# Mutational analysis of a minibinder against a VOC domain-containing protein

A surface that mixes aromatic rings with acidic and basic side chains poses a double problem: a binder must cover the rings without stranding polar groups or bringing like charges together. The site considered here, built from strands and adjoining loops, is of this kind. It belongs to a VOC domain-containing protein from an Actinomycetes bacterium, and the binder is a helical miniprotein of 87 residues. All structures and effects on binding are computational predictions, not measurements.

Target sequence: MSVSRQSQESLTVSARPTFREPFPILYVGDVQRSIRFYTESLGFEVSYRWPSEGETAFAFLELDPLGIAVSRRRPEHEGRDFELCLYTDDADRAAAQLREAGADEVQPPRDEPWGERRTYLRDPDGSLVHIAQSQ

Starting binder: QSERERFEELGLSPEEQLGYRLFAVFQQAKRQGLSRAERRDLVRLVRRYIRARERGEPPLSAEEMKRLRRLFDAVFGPGAADAALRR

In silico complex, binder last:
Amino acid sequence: MSVSRQSQESLTVSARPTFREPFPILYVGDVQRSIRFYTESLGFEVSYRWPSEGETAFAFLELDPLGIAVSRRRPEHEGRDFELCLYTDDADRAAAQLREAGADEVQPPRDEPWGERRTYLRDPDGSLVHIAQSQ
Amino acid sequence: QSERERFEELGLSPEEQLGYRLFAVFQQAKRQGLSRAERRDLVRLVRRYIRARERGEPPLSAEEMKRLRRLFDAVFGPGAADAALRR
Repeated sequence: MSVSRQSQESLTVSARPTFREPFPILYVGDVQRSIRFYTESLGFEVSYRWPSEGETAFAFLELDPLGIAVSRRRPEHEGRDFELCLYTDDADRAAAQLREAGADEVQPPRDEPWGERRTYLRDPDGSLVHIAQSQ
Repeated sequence: QSERERFEELGLSPEEQLGYRLFAVFQQAKRQGLSRAERRDLVRLVRRYIRARERGEPPLSAEEMKRLRRLFDAVFGPGAADAALRR
């Protein structure tokens, strides 16, 4: 009874967005050095990289079920070692729920030129969280 | 232009912007269960389509375009290629 009623109320009262497929974006000083470490020492495989030619500035590394990104640190990343990315089906709903809960919203949901709708917030310790909706 | 203003706001080069677009496609393909080979193939075909359209690089062959449309629809739903890719 209570489990069934609780589940029904969770599903019907608010169309809560689900968060899925989390991965960290690691900001590093030398992307190739990091790739060597994760591939040679930990057994990750590079599943995506760019640029497609020349010096790699960004890579996605997979060791099922874990995926991590490594990205070249830039001046605007000063003081950050990583950021967390999560996917959702409904960025607007997620942002609204997080605002109601008192989360520190850095950017409201916005369409990005690369085909995602994204919102950004800080957790209670100030770490940046990306919430992305594929479009 | 709005897209140009967004690029300038973000400080991203055209190659960086393409990288963001392709990574978004790659991750959606992963979510839809495409194999690593299929994900890489889709990304390669999307990159070539964009470069041909925006940079005058050689166009996809008819067979490559057919494969791109199949993979793109598998990831983004029926009819997605018709809506997003030039006819």

Each step mutates the working design, meaning the best binder so far, and is compared with it. Mutations are always in the binder, and residues of the other chain are marked as the target's.

## 1. Arg31His and Arg40Gln

Arg31, on helix 2, lies against target Arg20 and Glu21, placing two positive charges close together. Arg40, on helix 3, only grazes target Ser47. With both replaced, predicted binding rises, and the pair is carried forward.

His31 hydrogen bonds to target Arg20, Gln40 hydrogen bonds to the backbone of target Ser47, and binder Val43 now meets target Tyr48. Relief of repulsion and the new hydrogen bonds could each contribute, but the mutations are not tested separately.

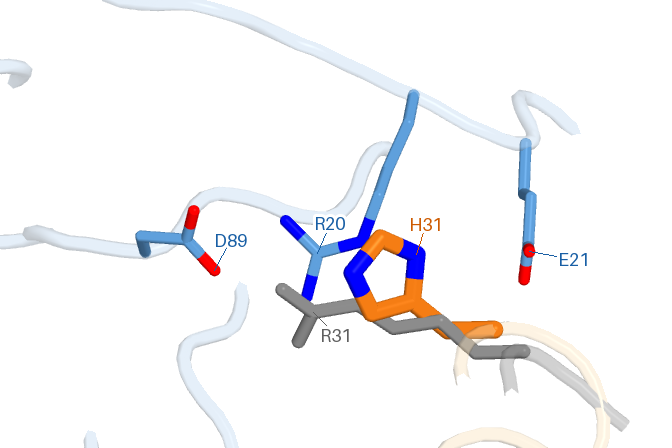
Arg31His near target Arg20, Glu21 and Asp89, with the old side chain in gray, the new one in orange and target residues in blue. Here and below, any dashes link polar atoms that lie close in one sampled model; only those that persist from model to model count as bonds in the text.

## 2. Gly19Ile

Gly19, on helix 2, makes a backbone hydrogen bond to target Tyr48. Isoleucine here appears in the model to impair binding severely, and is not kept.

Ile19 retains the bond and touches target Tyr48 and Trp50, but binder Leu22 loses its contact with that tyrosine. A β-branched side chain, bulky right beside the backbone, may fit poorly between the helix and these rings.

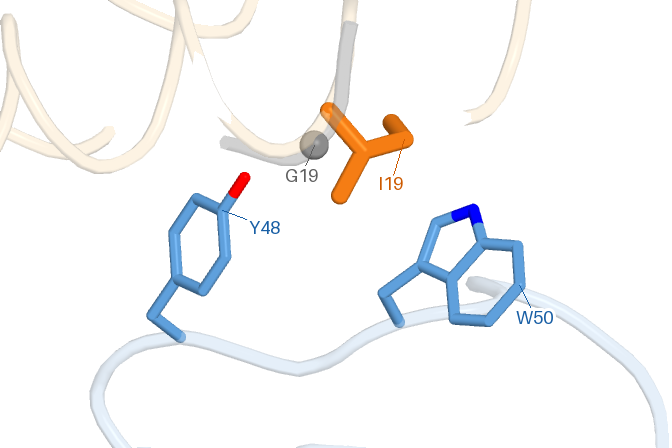
Gly19Ile beside target Tyr48 and Trp50.

## 3. Phe23Leu and Ala24Met

Binder Phe23, midway along helix 2, sits among target Phe23, Tyr48, Phe58 and Phe60 and makes a backbone hydrogen bond to that tyrosine. Its neighbor Ala24 rests on target Glu116. The double variant is predicted to be a much weaker binder and is set aside.

The model cannot place it reliably on the target, so its contacts are unknown. Leucine may underfill the aromatic cluster, methionine may crowd a space suited to alanine, or both.

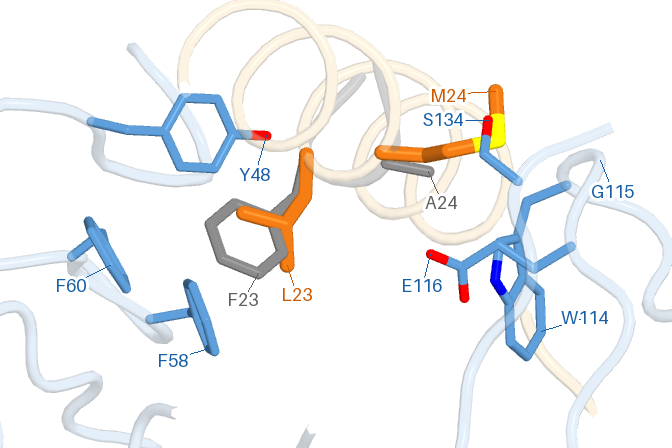
Phe23Leu and Ala24Met, with target residues including Tyr48, Phe58, Phe60 and Glu116.

## 4. Glu3Ser

Glu3, early in helix 1, has no persistent partner on the target. With serine installed, the binder is expected to perform equivalently, and the working design stands.

Ser3 also finds no partner, consistent with a peripheral position. Elsewhere, binder Arg21 gains a hydrogen bond to the backbone of target Pro113 and binder Arg51 pairs with target Glu53, without evident benefit.

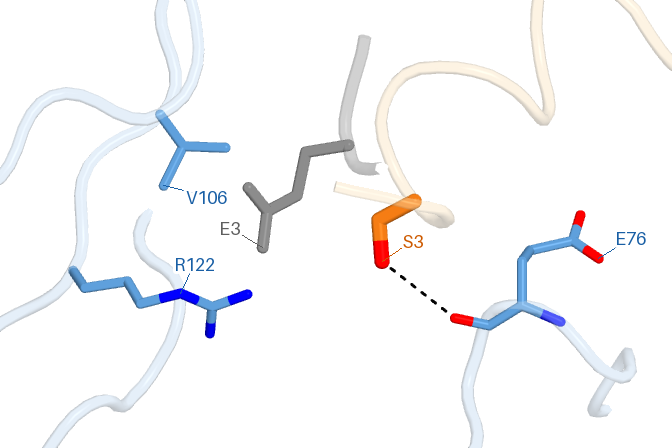
Glu3Ser, shown with target Glu76, Val106 and Arg122.

## 5. Arg39Lys

Arg39, on helix 3, forms a salt bridge with target Glu62. Once it becomes lysine, the binder is predicted to grip far more loosely, so arginine stays.

Lys39 makes no lasting contact. Binder Arg36 and Gln40 also lose target Ser47, and binder Val43 loses target Tyr48. Positive charge alone is evidently insufficient: the longer reach and forked guanidinium group of arginine probably secure the carboxylate and help seat this helix.

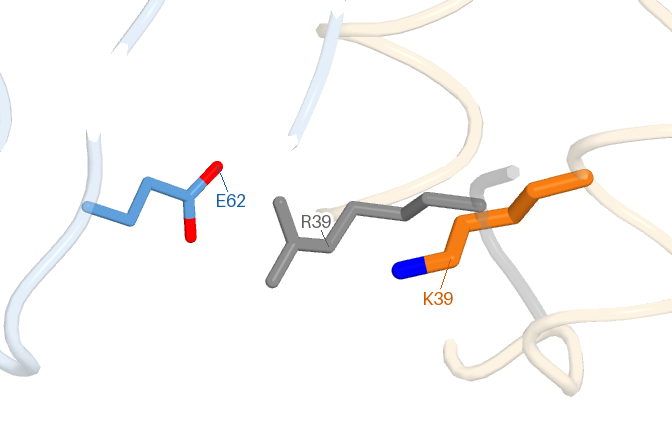
Arg39Lys near target Glu62.

## 6. Arg6Lys and Glu16Asp

Arg6, on helix 1, has no stable target contact in the working design. Glu16, on helix 2, lies against target Trp50 and pairs with target Arg74. Computed binding holds steady with the two mutations, and neither is adopted.

Lys6 remains unengaged. The shorter Asp16 keeps the salt bridge but leaves the tryptophan, which binder Glu15, Leu18 and Leu22 now touch. These neighbors may make up for the lost packing.

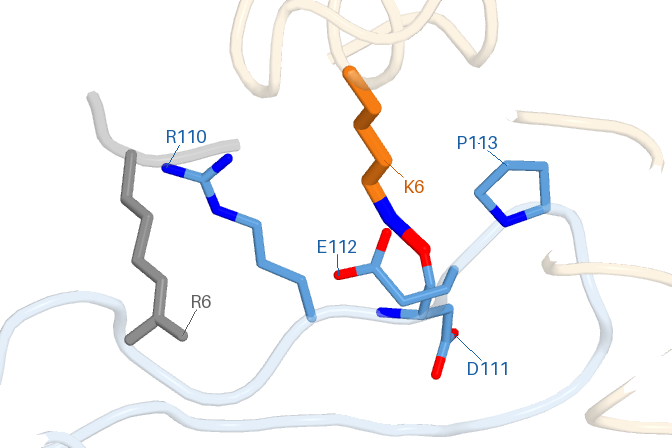
Arg6Lys near target Arg110, Asp111, Glu112 and Pro113, with the old binder superimposed on the new pose.

## 7. Gln28Ala

Gln28, on helix 2, rests against target Ser134. Truncation to alanine appears to leave modeled binding unaffected and is not retained.

Ala28 hardly reaches the serine, while binder Arg6 gains a hydrogen bond to target Gln107 and binder Ala24 touches target Trp114. The glutamine's contact probably contributes little.

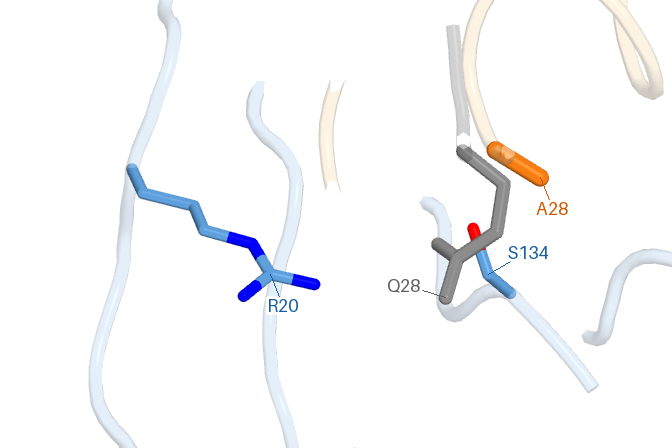
Gln28Ala with target Arg20 and Ser134.

## 8. Arg6Thr and Arg39Leu

Arg6 is without a firm partner, whereas Arg39 holds the salt bridge to target Glu62. Set against the working design, this variant is a far weaker binder by prediction, and it is dropped.

Neither new residue engages the target. Binder Gln27 loses its hydrogen bond to target Tyr87, and binder Gln28 and Arg36 lose target Ser134 and Ser47, respectively. Leucine cannot pair with a carboxylate, so the result agrees with step 5, although Thr6 may share responsibility.

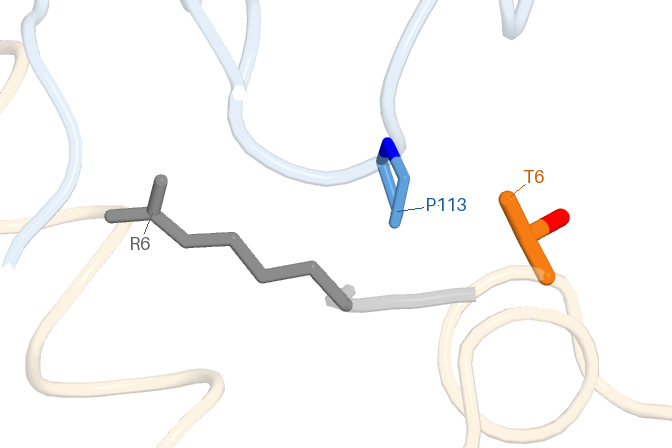
Arg6Thr near target Pro113, with the old binder overlaid on the new pose.

## 9. Glu3Asp and Phe23Met

Glu3 makes no regular contact, while binder Phe23 occupies the target's aromatic cluster. With aspartate and methionine installed, the binder is expected to be inferior, and the pair is not kept.

Asp3 touches target Pro113. Met23 still contacts target Tyr48, Phe58 and Phe60, but loses target Phe23 and the backbone hydrogen bond. The bond from binder Gln27 to target Tyr87 also disappears. A flexible thioether may be an incomplete substitute for a flat ring, though its effect is not isolated.

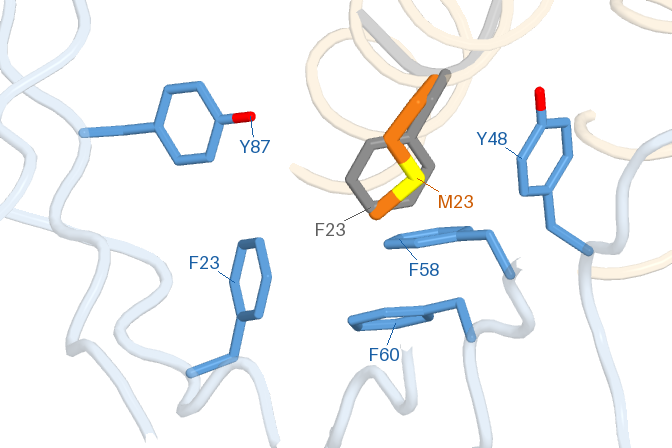
Phe23Met among target Phe23, Tyr48, Phe58, Phe60 and Tyr87.

## 10. Leu18Met and Gln28Lys

On helix 2, Leu18 just brushes target Tyr48 and Gln28 lies against target Ser134. Once both are mutated, the modeled grip is about as tight as before, and the working design is unchanged.

Met18 and Lys28 reproduce the old contacts, and binder Ala24 adds one with target Trp114. Both positions seem peripheral enough to accept another long side chain.

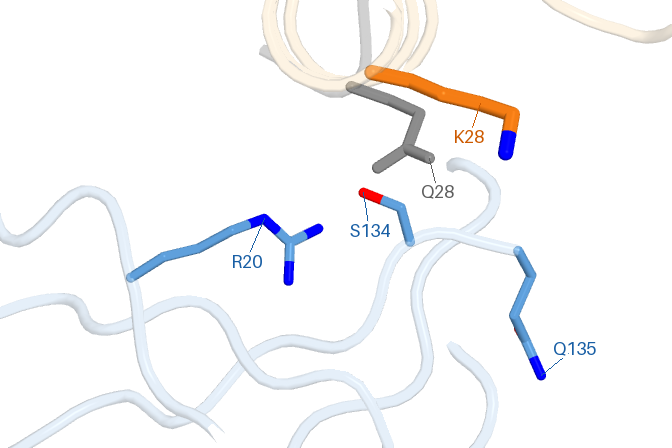
Gln28Lys with target Arg20, Ser134 and Gln135.

## 11. Arg47Ala

Arg47, on helix 3, touches Ser52 in a target loop. With alanine, predicted binding stays level, and the mutation is not carried forward.

The serine contact disappears, and binder His31 gains a hydrogen bond to target Glu21. Unlike Arg39, this arginine has no salt bridge across the interface, which may explain why it is dispensable.

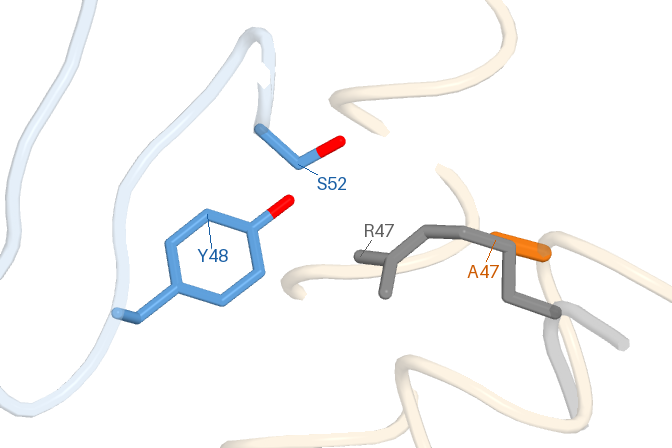
Arg47Ala near target Tyr48 and Ser52.

## 12. Phe7Leu and Leu22Gly

Phe7, on helix 1, lies against target Trp114, and Leu22, on helix 2, covers target Tyr48. Reducing both side chains appears to impair binding in the model, and the originals stay.

Leu7 has no dependable contact and Gly22 scarcely meets the tyrosine. The binder shifts, with Glu16 losing target Arg74 and Gln27 losing target Phe60 and Tyr87. Less cover for two target rings is a plausible cause, and glycine may also destabilize the helix.

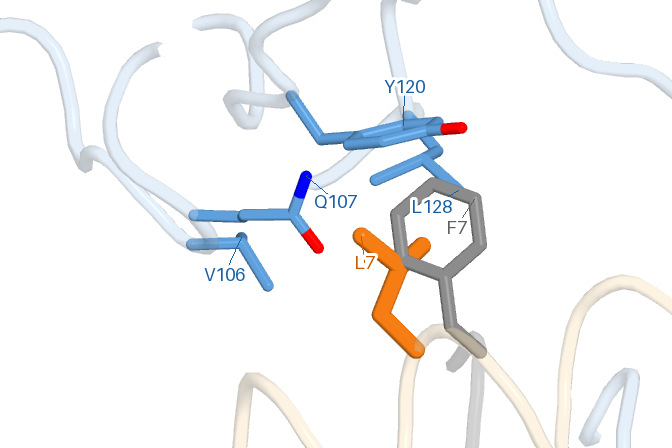
Phe7Leu with target Val106, Gln107, Tyr120 and Leu128, the old binder being superimposed on the new pose.

## 13. Glu3Arg and Arg36His

Glu3 is unengaged, while Arg36, on helix 3, contacts target Ser47 and forms a salt bridge with target Glu45. The variant is computed to be a markedly weaker binder and is discarded.

Arg3 finds no partner, and His36 keeps only the serine contact. The binder moves, and its Gln40 loses the hydrogen bond to the backbone of target Ser47. Short, mostly neutral histidine probably cannot replace arginine beside this acidic strand, but the charge reversal at position 3 may also matter.

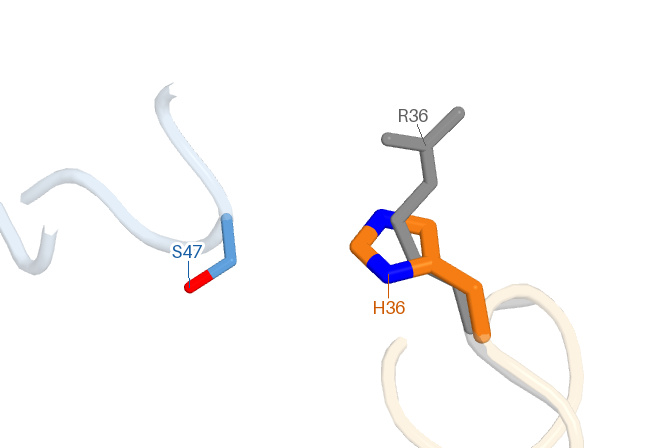
Arg36His near target Ser47, with the old binder overlaid on the new pose.

## 14. Arg21Lys

Arg21, on helix 2, lies against target Trp114. With lysine installed, the binder is predicted to be equivalent, and arginine is retained.

Lys21 makes the same contact. Either long, cationic side chain can lie along an indole ring, so the guanidinium group seems unnecessary here.

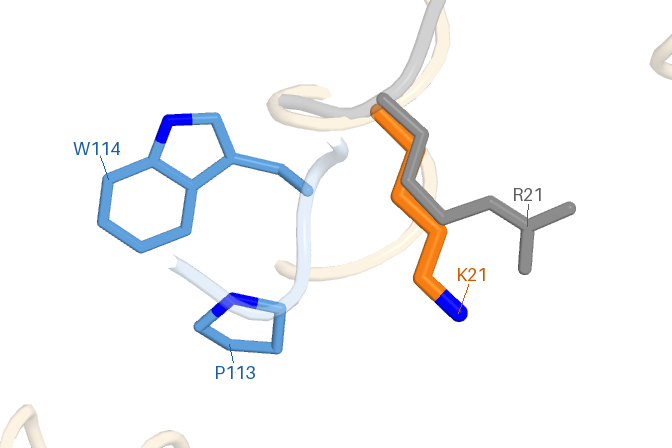
Arg21Lys beside target Pro113 and Trp114.

## 15. Phe26His

Phe26, on helix 2, rests on target Ser47 and Tyr48. Once it becomes histidine, the binder is expected to grip more tightly, and this variant becomes the working design.

His26 preserves both contacts and adds a hydrogen bond to the backbone of target Ser47. Binder Lys30 also settles against target Phe60 and Glu62. Imidazole likely suits this spot because it remains a flat ring while satisfying a backbone polar group that phenyl cannot.

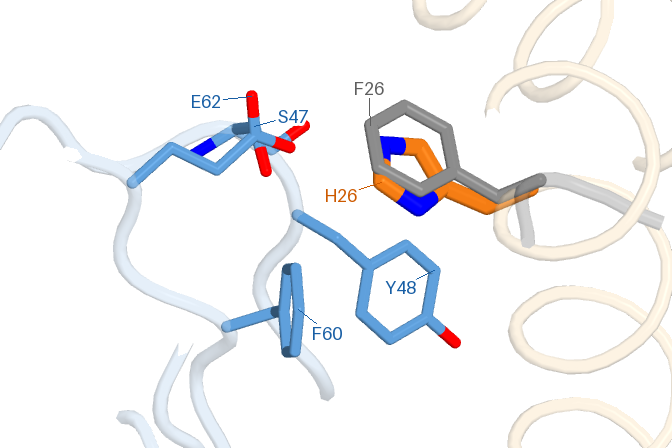
Phe26His with target Ser47, Tyr48, Phe60 and Glu62.

## 16. Arg6Met and Gln27Glu

In the current working design, Arg6 pairs with target Glu112 and lies against target Pro113 and the like-charged Arg110. Gln27, on helix 2, contacts target Phe60 and hydrogen bonds to target Tyr87. With both mutated, predicted binding drops sharply, and neither change is kept.

Met6 only skims target Asp111 and Pro113. Glu27 still touches both rings but loses the hydrogen bond and brings a negative charge near target Glu21, whose salt bridge with binder Lys30 disappears. Repulsion at position 27 and the lost ion pairs could each contribute.

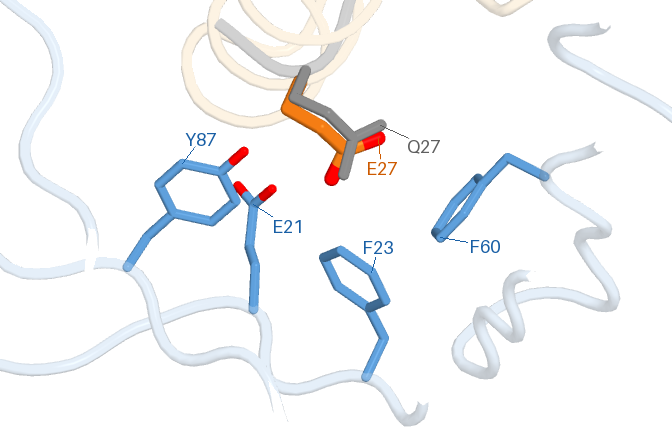
Gln27Glu with target Glu21, Phe23, Phe60 and Tyr87.

## 17. Gln27Met

Gln27 lies on target Phe60 and Tyr87 and hydrogen bonds to the latter. Methionine appears to leave computed binding unchanged and is not adopted.

Met27 gives up the bond but touches target Glu21 and Phe23 as well as both original rings. Broader packing may compensate. This suggests that the missing hydrogen bond alone does not explain step 16.

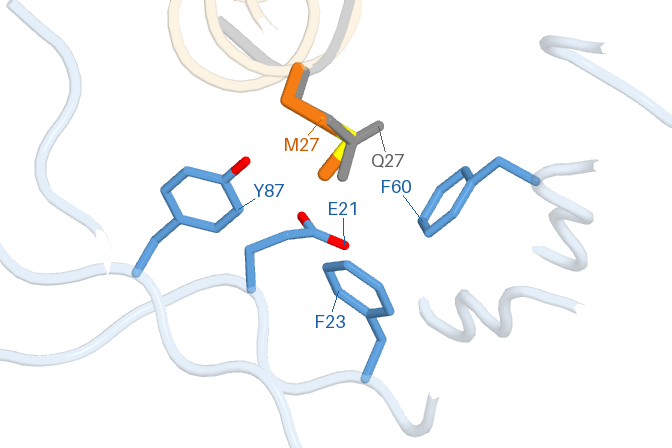
Gln27Met with target Glu21, Phe23, Phe60 and Tyr87.

## 18. Gly19His and Gln28Lys

Gly19 offers only its backbone hydrogen bond to target Tyr48, and Gln28 now hydrogen bonds to target Ser134. The double variant is predicted to be a stronger binder than the working design and replaces it.

His19 keeps the backbone bond, adds another hydrogen bond to target Tyr48, and nestles against that ring and target Trp50 and Phe58. Lys28 touches the serine without bonding to it. Steps 7 and 10 suggest that position 28 is permissive, making histidine the likelier contributor, though it is not tested alone. A flat, polar ring without β-branching may fit where isoleucine does not.

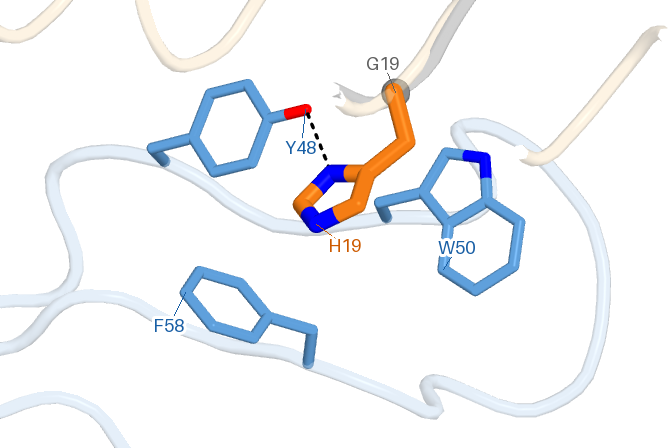
Gly19His among target Tyr48, Trp50 and Phe58.

## 19. Arg6His and Phe23Ile

Arg6 contacts target Arg110 and Pro113 and pairs with target Glu112, while binder Phe23 fills the aromatic cluster. With histidine and isoleucine installed, the binder is expected to be greatly inferior, and the working design stands.

His6 trades the salt bridge for a hydrogen bond to target Gln107, and Ile23 loses target Tyr48. The binder shifts, with Phe7 leaving target Pro113 and Trp114. Poor filling of the cluster would be consistent with steps 3 and 9, but His6 may also displace helix 1.

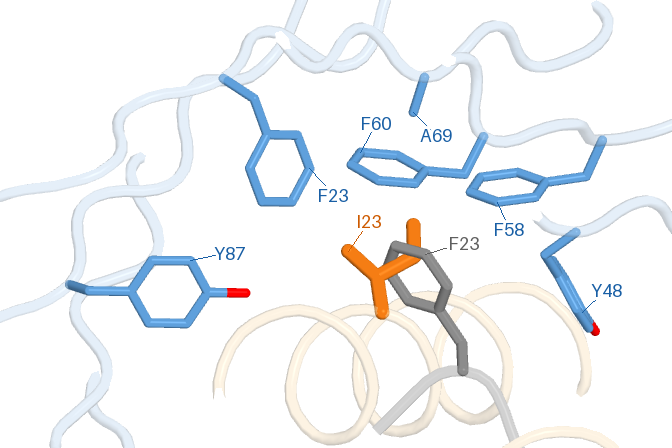
Phe23Ile with target Phe23, Tyr48, Phe58, Phe60, Ala69 and Tyr87.

## The final design

The best design is that of step 18, which carries Gly19His, Phe26His, Gln28Lys, Arg31His and Arg40Gln. Its interface is modeled with confidence, and its predicted binding is far better than that of the starting binder.

Final binder: QSERERFEELGLSPEEQLHYRLFAVHQKAKHQGLSRAERQDLVRLVRRYIRARERGEPPLSAEEMKRLRRLFDAVFGPGAADAALRR

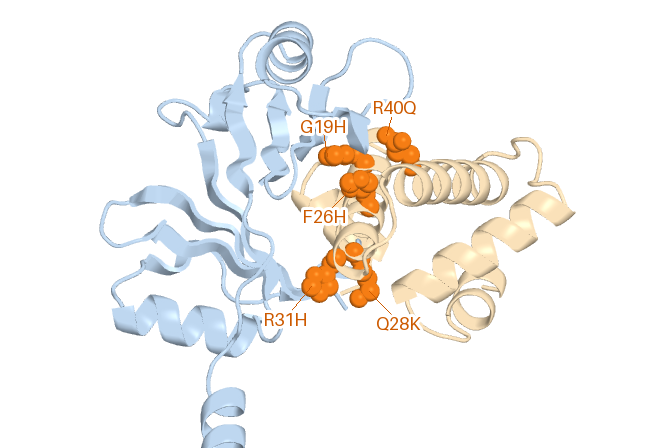
The final complex, with the target in pale blue, the binder in pale orange and side chains that differ from the start as orange spheres.

## What the target asks of a binder

The predictions favor a helix 2 that presents phenylalanine at position 23 to target Phe23, Tyr48, Phe58 and Phe60. Every variant with an aliphatic replacement fares worse, although each carries a second mutation. On either side, the favored design has histidines at 19 and 26, combining ring packing with hydrogen bonds to target Tyr48 and Ser47. Position 27 accepts neutral glutamine or methionine, and Phe7 and Leu22 are best kept over target Trp114 and Tyr48.

On helix 3, the models favor arginine specifically at 39, opposite target Glu62, and less certainly at 36, near target Glu45. Gln40, which bonds to the target backbone, is favored together with His31, which removes a positive charge from beside target Arg20. Binder positions 18, 21, 28 and 47 tolerate the replacements tried, as position 3 does serine.

The predictions argue against isoleucine at 19, lysine in place of Arg39, and trimming the side chains that cover the target's aromatic residues. More tentatively, they disfavor an acid at 27, close to target Glu21.